# Mutating an antibody Fv against an Allomuricauda monooxygenase family protein

The target is an antibiotic biosynthesis monooxygenase family protein from unclassified Allomuricauda, or possibly one domain of it.

Target sequence: MYVVIYKFEVTQGQEPQFKKAWAKLTKAFMEHASSLGSRLHTDKNGDFIAYAQWPDEETFVQSKSRLPKYAMELGPQMEALCISISIIHRLNVTMDFLKRG

Starting Fv, numbered sequentially along each chain: VH: DVQLQESGPSLVKPSQTLSLTCSVTGDSITILYLSWIRKFPGNRLEYMGYVMQFGAKFYNPSLKSRISITRDTSKNQYYLDLNSVTTEDTATYYCANMADDYWGQGTLVTVSA VL: DIVLTQSPATLSVTPGNSVSLSCRASQSISNNLHWYQQKSHESPRLLIKYASELLSGIPSRFSGSGSGTDFTLSINSVETEDFGMYFCQQVYTRLFTFGGGTKLEIK

In silico complex, binder last:
């Protein structure tokens, strides 16, 4: 299991719109690109941090190419609300003690 | 590791279009957007804009409709086009991913008759 | 546009002495200020993120402070490799702007 940690700096005042756009794009990855789901957080600076879970690295690398045409427009809609986007970690899960909820 | 490299002409005539390429090599999956920055004679830096991996773009309003930043994901290349250049566009042009502090080496473009 | 004013424009220092470089923003930007170093014929190099976060690999003699409109880059015991240009950059808006720079040169 492979995990990507994203950081989003969002244009001030557009945080609610960002969360909606992020959710739509995330659901599209779950439906069409085998994403195992994601969790969105805020950090001490007010930036957004996303935990994104994938079956493996190859599925993550190919994920964007697996989106259908209508879903390809969700990406730019989310991006337009951001000052910057970065991957801060790429991780392999070695032990998992999360409760399934 | 990621390497960025600018390429294109070093001399452009006034009124022409300045066209530059940024080639990305190495761990390119980590590059979620790419920016262009220029440094004028006298050491003033100007942020020109970006294009993101899904295609969203932002351009410095001072460049109005003269600027276009595009990408070709199959080639891992990013492009800067600046139309209707004048001698005031003479600068060193950098491509960069500023979030992760990756910069190209810069390319000097002189606009001269 | 958020204007960043750096002072002084030039700072002459003898190696071993300590210096402080100033950056003032035209409006509050919280901690959304980065510091870069650029030596002759090199690309900019990020030293400090978010006013005070020193990047890995940057010598501990560099430090940053400030919030809101007034920011300071400090170099304790300047070394010969530290001479060059220093720029502040605001990242509060998508239209990133840079200060005019401070040239650090040997006295």
């Amino acid at each position: 299991m492979y995990v990507v940690i994203y950081k989003f700096e969002v244009t001030q005042g557009q945080e609610p719109q960002f969360k909606k756009a992020w959710a739509k794009l995330t659901k599209a990855f779950m439906e069409h690109a085998s994403s195992l789901g994601s969790r969105l957080h805020t950090d001490k600076n007010g930036d957004f941090i996303a935990y994104a879970q994938w079956p493996d690295e190859e599925t993550f690398v190919q994920s964007k190419s697996r989106l259908p045409k209508y879903a390809m427009e969700l990406g730019p809609q989310m991006e337009a609300l951001c000052i910057s986007i970065s991957i801060i970690h790429r991780l392999n899960v070695t032990m998992d003690f999360l409760k399934r909820g | 590791d990621v390497q960025l490299q600018e390429s294109g002409p070093s001399l452009v005539k006034p009124s022409q279009t300045l066209s530059l390429t940024c080639s990305v090599t190495g761990d390119s999956i980590t590059i979620l957007y790419l920016s262009w920055i220029r440094k004028f004679p006298g050491n003033r830096l100007e942020y020109m804009g970006y294009v993101m991996q899904f295609g969203a773009k932002f351009y410095n309003p001072s460049l109005k409709s003269r600027i276009s930043i595009t990408r070709d994901t199959s080639k891992n290349q990013y492009y800067l086009d600046l139309n209707s250049v004048t001698t005031e566009d003479t600068a060193t042009y950098y491509c960069a991913n500023m979030a992760d502090d990756y910069w190209g080496q810069g390319t000097l473009v002189t606009v001269s008759a | 546009d958020i204007v960043l004013t750096q002072s002084p424009a030039t700072l002459s220092v003898t190696p071993g002495n300590s210096v402080s470089l100033s950056c003032r923003a035209s409006q509050s930007i919280s901690n959304n200020l980065h510091w870069y170093q650029q030596k002759s014929h090199e690309s900019p190099r990020l030293l400090i993120k978010y006013a005070s976060e020193l990047l890995s690999g940057i010598p501990s003699r560099f430090s940053g402070s400030g919030s809101g409109t007034d920011f300071t880059l400090s170099i304790n015991s300047v070394e010969t490799e530290d001479f060059g240009m220093y720029f502040c950059q605001q990242v509060y808006t998508r239209l990133f702007t840079f200060g005019g720079g401070t040239k650090l040169e040997i006295k």

Every structure and outcome here comes from computational prediction, and no binding has been measured.

## Round 1: VL R94T

The starting Fv is the first template, the best design so far. In CDR-L3, VL R94 hydrogen-bonds to the backbone of target A80 and rests against C82 and I83. How does threonine compare?

Result: The mutant is a poorer predicted binder and is dropped. T94 only grazes target T11 and I83, probably being too short to reach the A80 backbone.

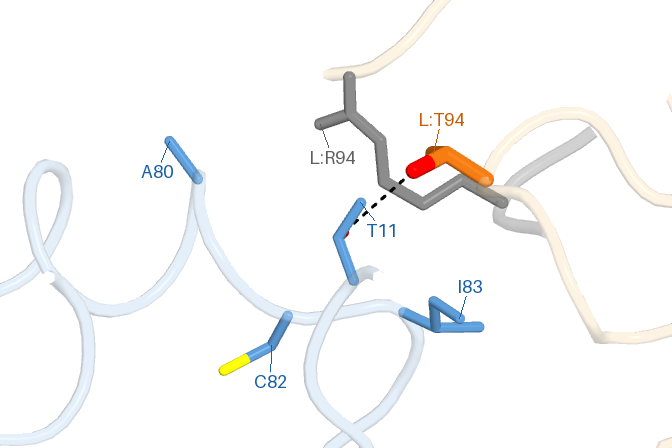
VL R94T beside target T11, A80, C82 and I83, with the old side chain gray, the new one orange and the target blue. Here and below, any dashes link polar atoms that lie close in one sampled model; the text follows the consensus of the predictions, so the two can differ.

## Round 2: VH D27N

VH D27, in CDR-H1, forms a salt bridge with target R90. What happens when its charge is removed?

Result: The change is predicted to be harmless but no improvement, so the template stays. N27 hardly meets target R90, and CDR-H2 loses contacts with target C82 and P76. The salt bridge apparently contributes little.

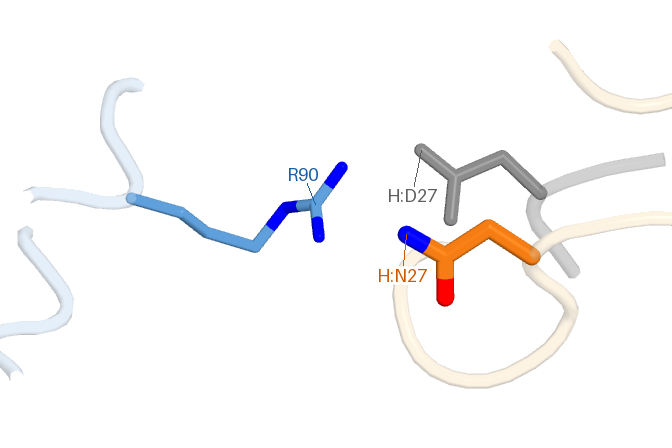
VH D27N with target R90.

## Round 3: VL R94W

Can tryptophan replace VL R94 against target A80, C82 and I83?

Result: It scores far below the template and is rejected. The complex cannot be modelled reliably, leaving no contacts to examine. A broad, rigid ring may be unable to follow arginine's path to the target backbone.

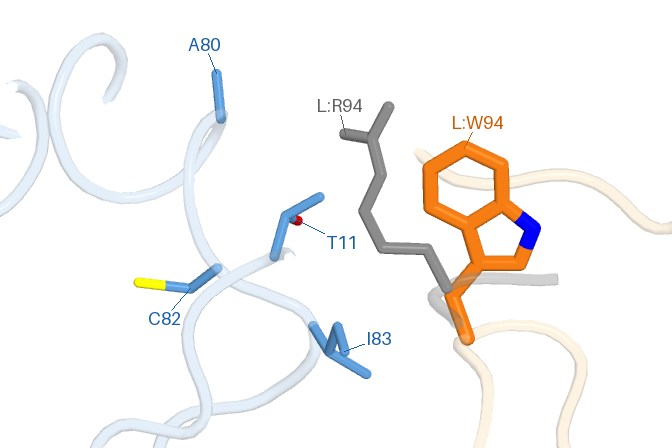
VL R94W with target T11, A80, C82 and I83.

## Round 4: VH M52F

VH M52, in CDR-H2, lies against target E79 and I85. What does an aromatic ring do here?

Result: This is a better predicted binder and becomes the template. F52 keeps both neighbors and adds target C82 and S84. The ring probably covers more of the surface between helix and strand, outweighing the loss of the VH Q53 bond to target E79 and the VH F54 contact with target L25.

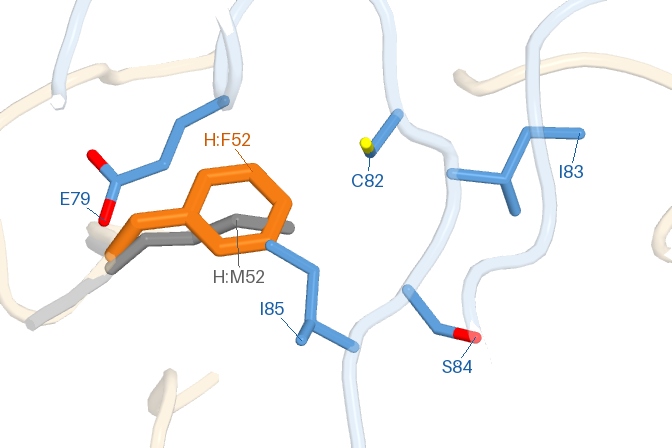
VH M52F with target E79, C82, I83, S84 and I85.

## Round 5: VL Y92F and VL R94V

In CDR-L3, VL Y92 leans on target Q12 and hydrogen-bonds to it, while VL R94 bonds to the target A80 backbone and touches I83. How do nonpolar replacements fare?

Result: The pair is predicted to be harmful and is discarded. F92 merely brushes target Q12, and V94 does the same at T11. Neither side chain can hydrogen-bond, a likely cause, though their separate shares are unknown.

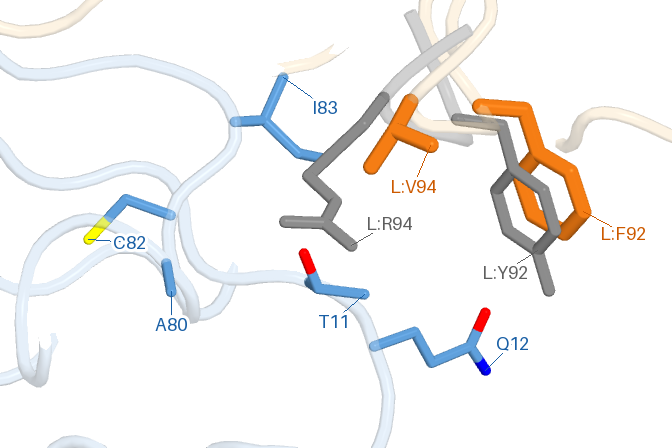
VL R94V and VL Y92F with target T11, Q12, A80, C82 and I83.

## Round 6: VH F52A and VL Y50L

VH F52 covers target E79, C82, S84 and I85. VL Y50, in CDR-L2, hydrogen-bonds to target E9. What follows when both rings go?

Result: The mutant scores below the template, which stays. A52 retains only target E79, and L50 makes no lasting contact. VH Q53 and F54 regain the contacts lost in round 4, although F54 loses target M72. Reduced packing at VH 52 is a plausible cause, but the mutations cannot be separated here.

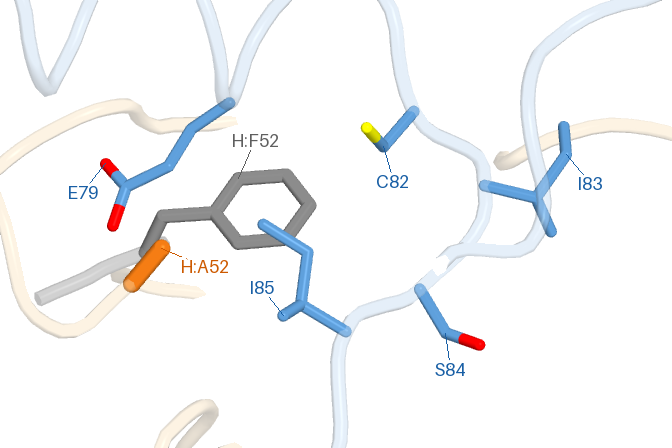
VH F52A with target E79, C82, I83, S84 and I85.

## Round 7: VH I29V and VL R94D

VH I29, in CDR-H1, touches target F60, and VL R94 bonds to the target A80 backbone. What comes of shortening the first and reversing the charge of the second?

Result: The design is a much poorer predicted binder and is dropped. No dependable binding mode emerges. Aspartate cannot donate arginine's hydrogen bond, which may explain the decline, though V29 could contribute.

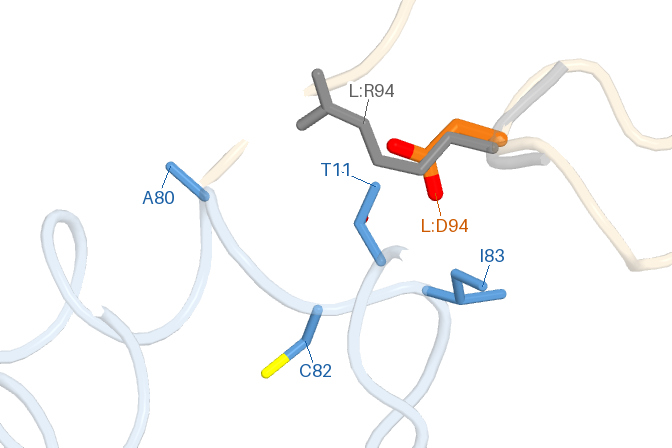
VL R94D laid onto the template's pose, with target T11, A80, C82 and I83.

## Round 8: VH F52I and VL N31E

VH F52 spans target E79, C82, S84 and I85, while VL N31, in CDR-L1, now only skims target N45. How do isoleucine and glutamate do?

Result: Together they are predicted to be very harmful, and neither is kept. The Fv's placement is uncertain, so contacts offer no explanation. Branched isoleucine may fit the ring's space badly, or glutamate may be repelled by target E9 and D47.

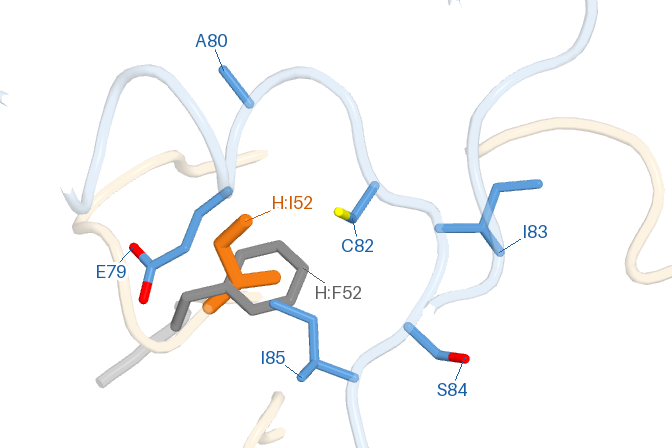
VH F52I laid onto the template's pose, with target E79, A80, C82, I83, S84 and I85.

## Round 9: VH F52D and VL F96L

VH F52 sits against target E79, C82, S84 and I85, and VL F96, in CDR-L3, against target I83. What if they become aspartate and leucine?

Result: This pair scores far below the template and is rejected. No trustworthy complex is obtained. Placing an acid beside target E79 and nonpolar I85 is probably costly, but L96 may share the blame.

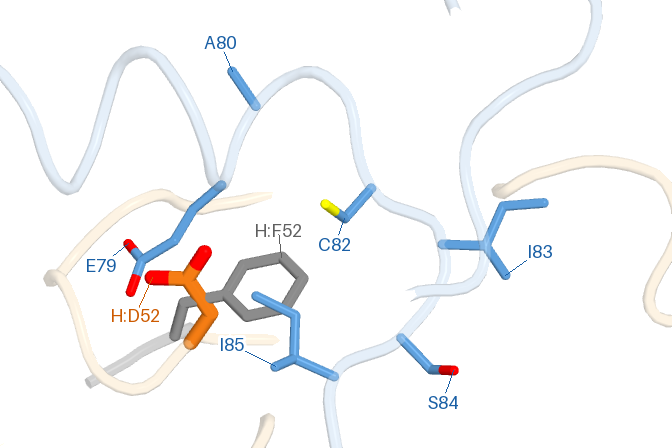
VH F52D laid onto the template's pose, with target E79, A80, C82, I83, S84 and I85.

## Round 10: VH G55P

The backbone of VH G55, in CDR-H2, hydrogen-bonds to target E79. What does proline do to this loop?

Result: Proline is predicted to be very harmful, so glycine stays. The modelled pose is unreliable. Proline has no backbone NH to donate and restricts the backbone's shape, and either property could undo the loop's hold on target E79.

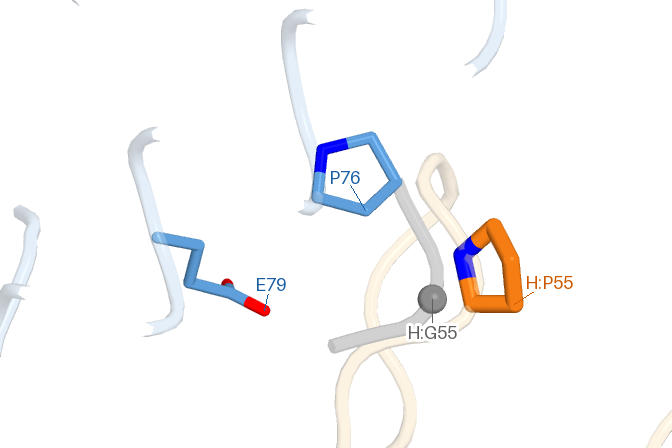
VH G55P with target P76 and E79.

## Round 11: VH I29A and VH F54W

VH I29 touches target F60. VH F54, in CDR-H2, nestles among target F29, K64, M72, G75, P76 and E79, bonding to E79 through its backbone. How does shrinking one and enlarging the other turn out?

Result: The combination is a poorer predicted binder and is set aside. A29 leaves target F60 and only grazes I87 and R90. W54 adds target L25 and L67, and VL gains contacts with target K44 and N45. Lost packing on F60 or crowding by tryptophan may outweigh these gains.

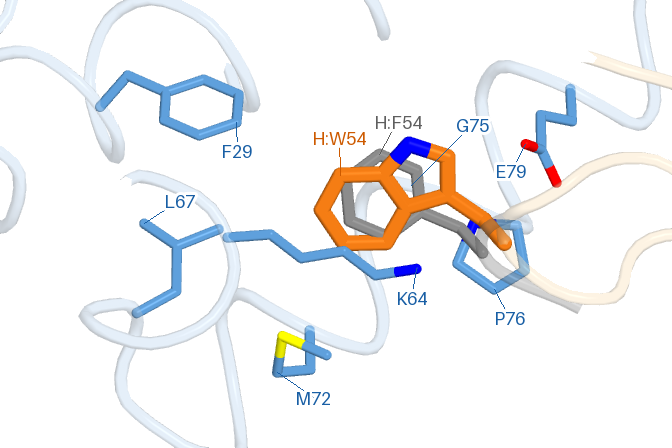
VH F54W with target F29, K64, L67, M72, G75, P76 and E79.

## Round 12: VH Y33Q and VL N32R

VH Y33, in CDR-H1, lies on target S84 and I85. VL N32, in CDR-L1, has no steady partner on the target. What do glutamine and arginine bring?

Result: The pair scores above the template and replaces it. Q33 hydrogen-bonds to the backbone of target I83 and I85 while still touching S84. R32 forms salt bridges with target E9 and D47 and bonds to the N45 backbone. VH Q53 and F54 recover target E79 and L25 respectively, and VL Y50 bonds to target K7. An amide suits exposed strand backbone and a cation suits an acidic patch, so either mutation or both could be responsible.

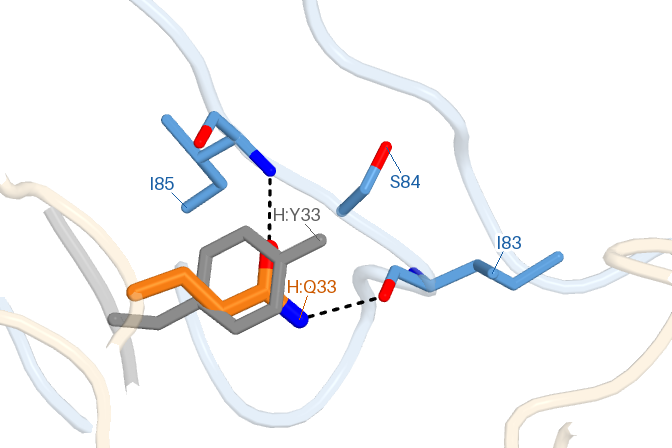
VH Y33Q with target I83, S84 and I85.

## Round 13: VH F54Y

VH F54 occupies the pocket formed by target L25, F29, K64, M72, G75, P76 and E79. Does adding a hydroxyl matter?

Result: The mutant scores about level with the template, which is retained. Y54 loses target L25 and M72 but keeps the other contacts, including the backbone bond to E79. The shared ring probably does most of the work.

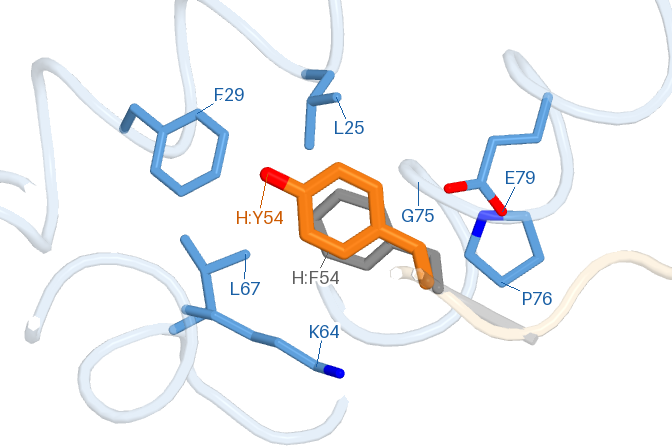
VH F54Y with target L25, F29, K64, L67, G75, P76 and E79.

## Round 14: VL Y50G

VL Y50 rests on target K7 and E9 and hydrogen-bonds to both. What is the effect of removing its side chain?

Result: The removal is predicted to be harmless, with no gain to carry forward. G50 makes no persistent contact, and VL R94 loses a bond to the target C82 backbone. The tyrosine seems dispensable, perhaps because VL R32 already engages target E9.

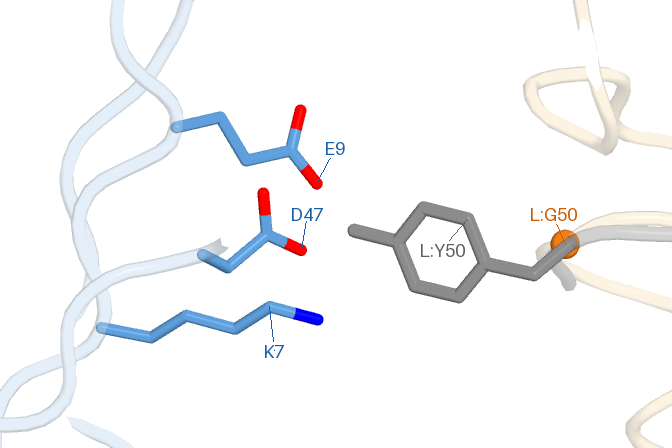
VL Y50G with target K7, E9 and D47.

## Round 15: VH A56Y and VL F96R

VH A56, in CDR-H2, touches target P76 and E79 and bonds to E79 through its backbone. VL F96 lies against target I83. How do tyrosine and arginine compare?

Result: The design is an equally good predicted binder, more or less, and the template stands. Y56 keeps alanine's contacts and adds target A80. R96 still touches target I83 and also bonds to its backbone, while VL R94 loses its bond to target C82. Gains and losses may cancel.

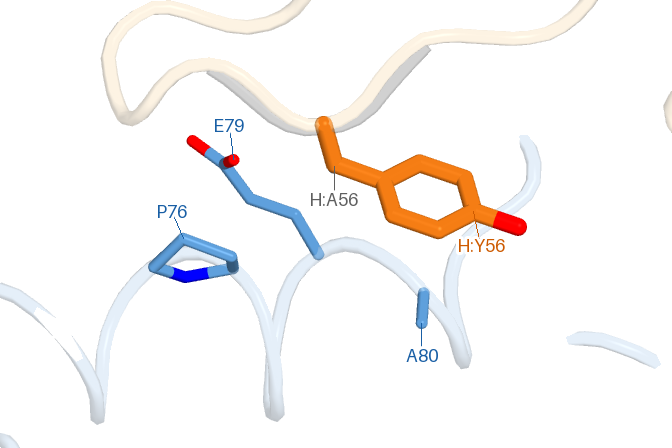
VH A56Y with target P76, E79 and A80.

## Round 16: VH F54V and VL R32M

VH F54 reaches target L25, F29 and M72 in its pocket. VL R32 pairs with target E9 and D47 and bonds to the N45 backbone. What happens with valine and methionine?

Result: The mutant is a much poorer predicted binder and is discarded. V54 keeps target K64, G75, P76 and E79 but loses L25, F29 and M72. M32 scarcely touches arginine's partners, and VH Q53 loses its backbone bonds to target K64 and E79. An underfilled pocket and missing salt bridges are both likely causes.

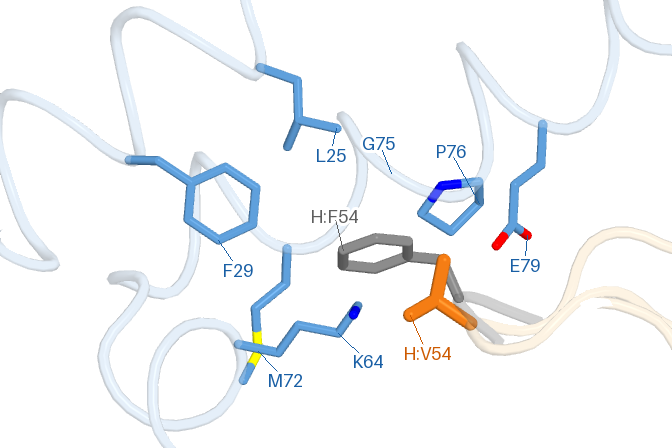
VH F54V with target L25, F29, K64, M72, G75, P76 and E79.

## Round 17: VL R32K and VL Y50M

VL R32 engages target E9, D47 and N45, while VL Y50 engages target K7 and E9. How do lysine and methionine fare?

Result: The pair scores about the same as the template, which stays. K32 keeps both salt bridges without the N45 bond, and M50 only brushes target K7 and E9. Positive charge appears to be the main requirement at VL 32.

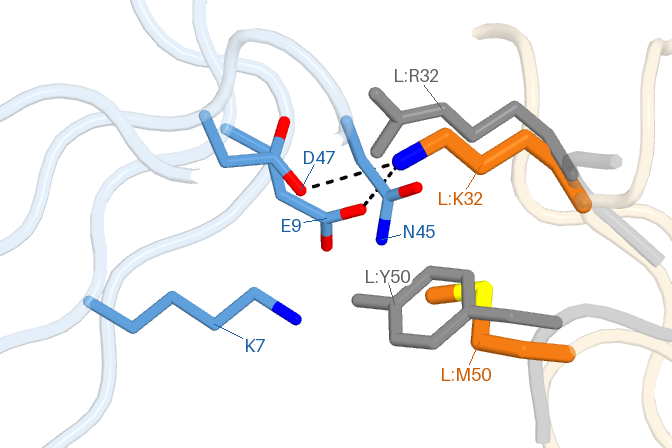
VL R32K and VL Y50M with target K7, E9, N45 and D47.

## The final design

The best design is the round 12 template, carrying VH M52F, VH Y33Q and VL N32R. It is a far better predicted binder than the starting Fv, and its interface is modelled with confidence.

Final sequences: VH: DVQLQESGPSLVKPSQTLSLTCSVTGDSITILQLSWIRKFPGNRLEYMGYVFQFGAKFYNPSLKSRISITRDTSKNQYYLDLNSVTTEDTATYYCANMADDYWGQGTLVTVSA VL: DIVLTQSPATLSVTPGNSVSLSCRASQSISNRLHWYQQKSHESPRLLIKYASELLSGIPSRFSGSGSGTDFTLSINSVETEDFGMYFCQQVYTRLFTFGGGTKLEIK

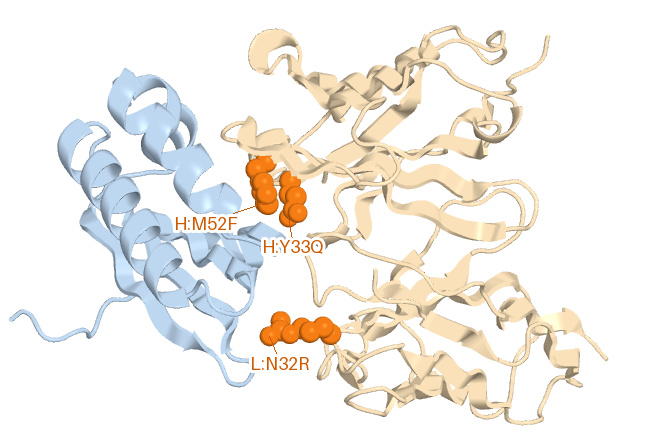
The whole final complex, with the target pale blue, the Fv pale orange and the side chains that differ from the start as orange spheres.

## What this target wants from a binder

The predictions favor a CDR-H2 that holds target E79 through its backbone, with phenylalanine at VH 52 covering target C82, S84 and I85, phenylalanine or tyrosine in the pocket at VH 54, and glycine at VH 55. They favor arginine at VL 94, within reach of the target A80 backbone. Glutamine at VH 33, bonding to the target strand, is favored together with a positive residue at VL 32 facing target E9 and D47. The VH D27 charge and VL Y50 side chain appear optional.

The predictions argue against proline at VH 55 and threonine or tryptophan at VL 94. With less certainty, since these mutations came in pairs, they also disfavor valine or aspartate at VL 94, small, branched or acidic residues at VH 52, shortening VH I29, and losing the VH 54 ring or the VL 32 charge.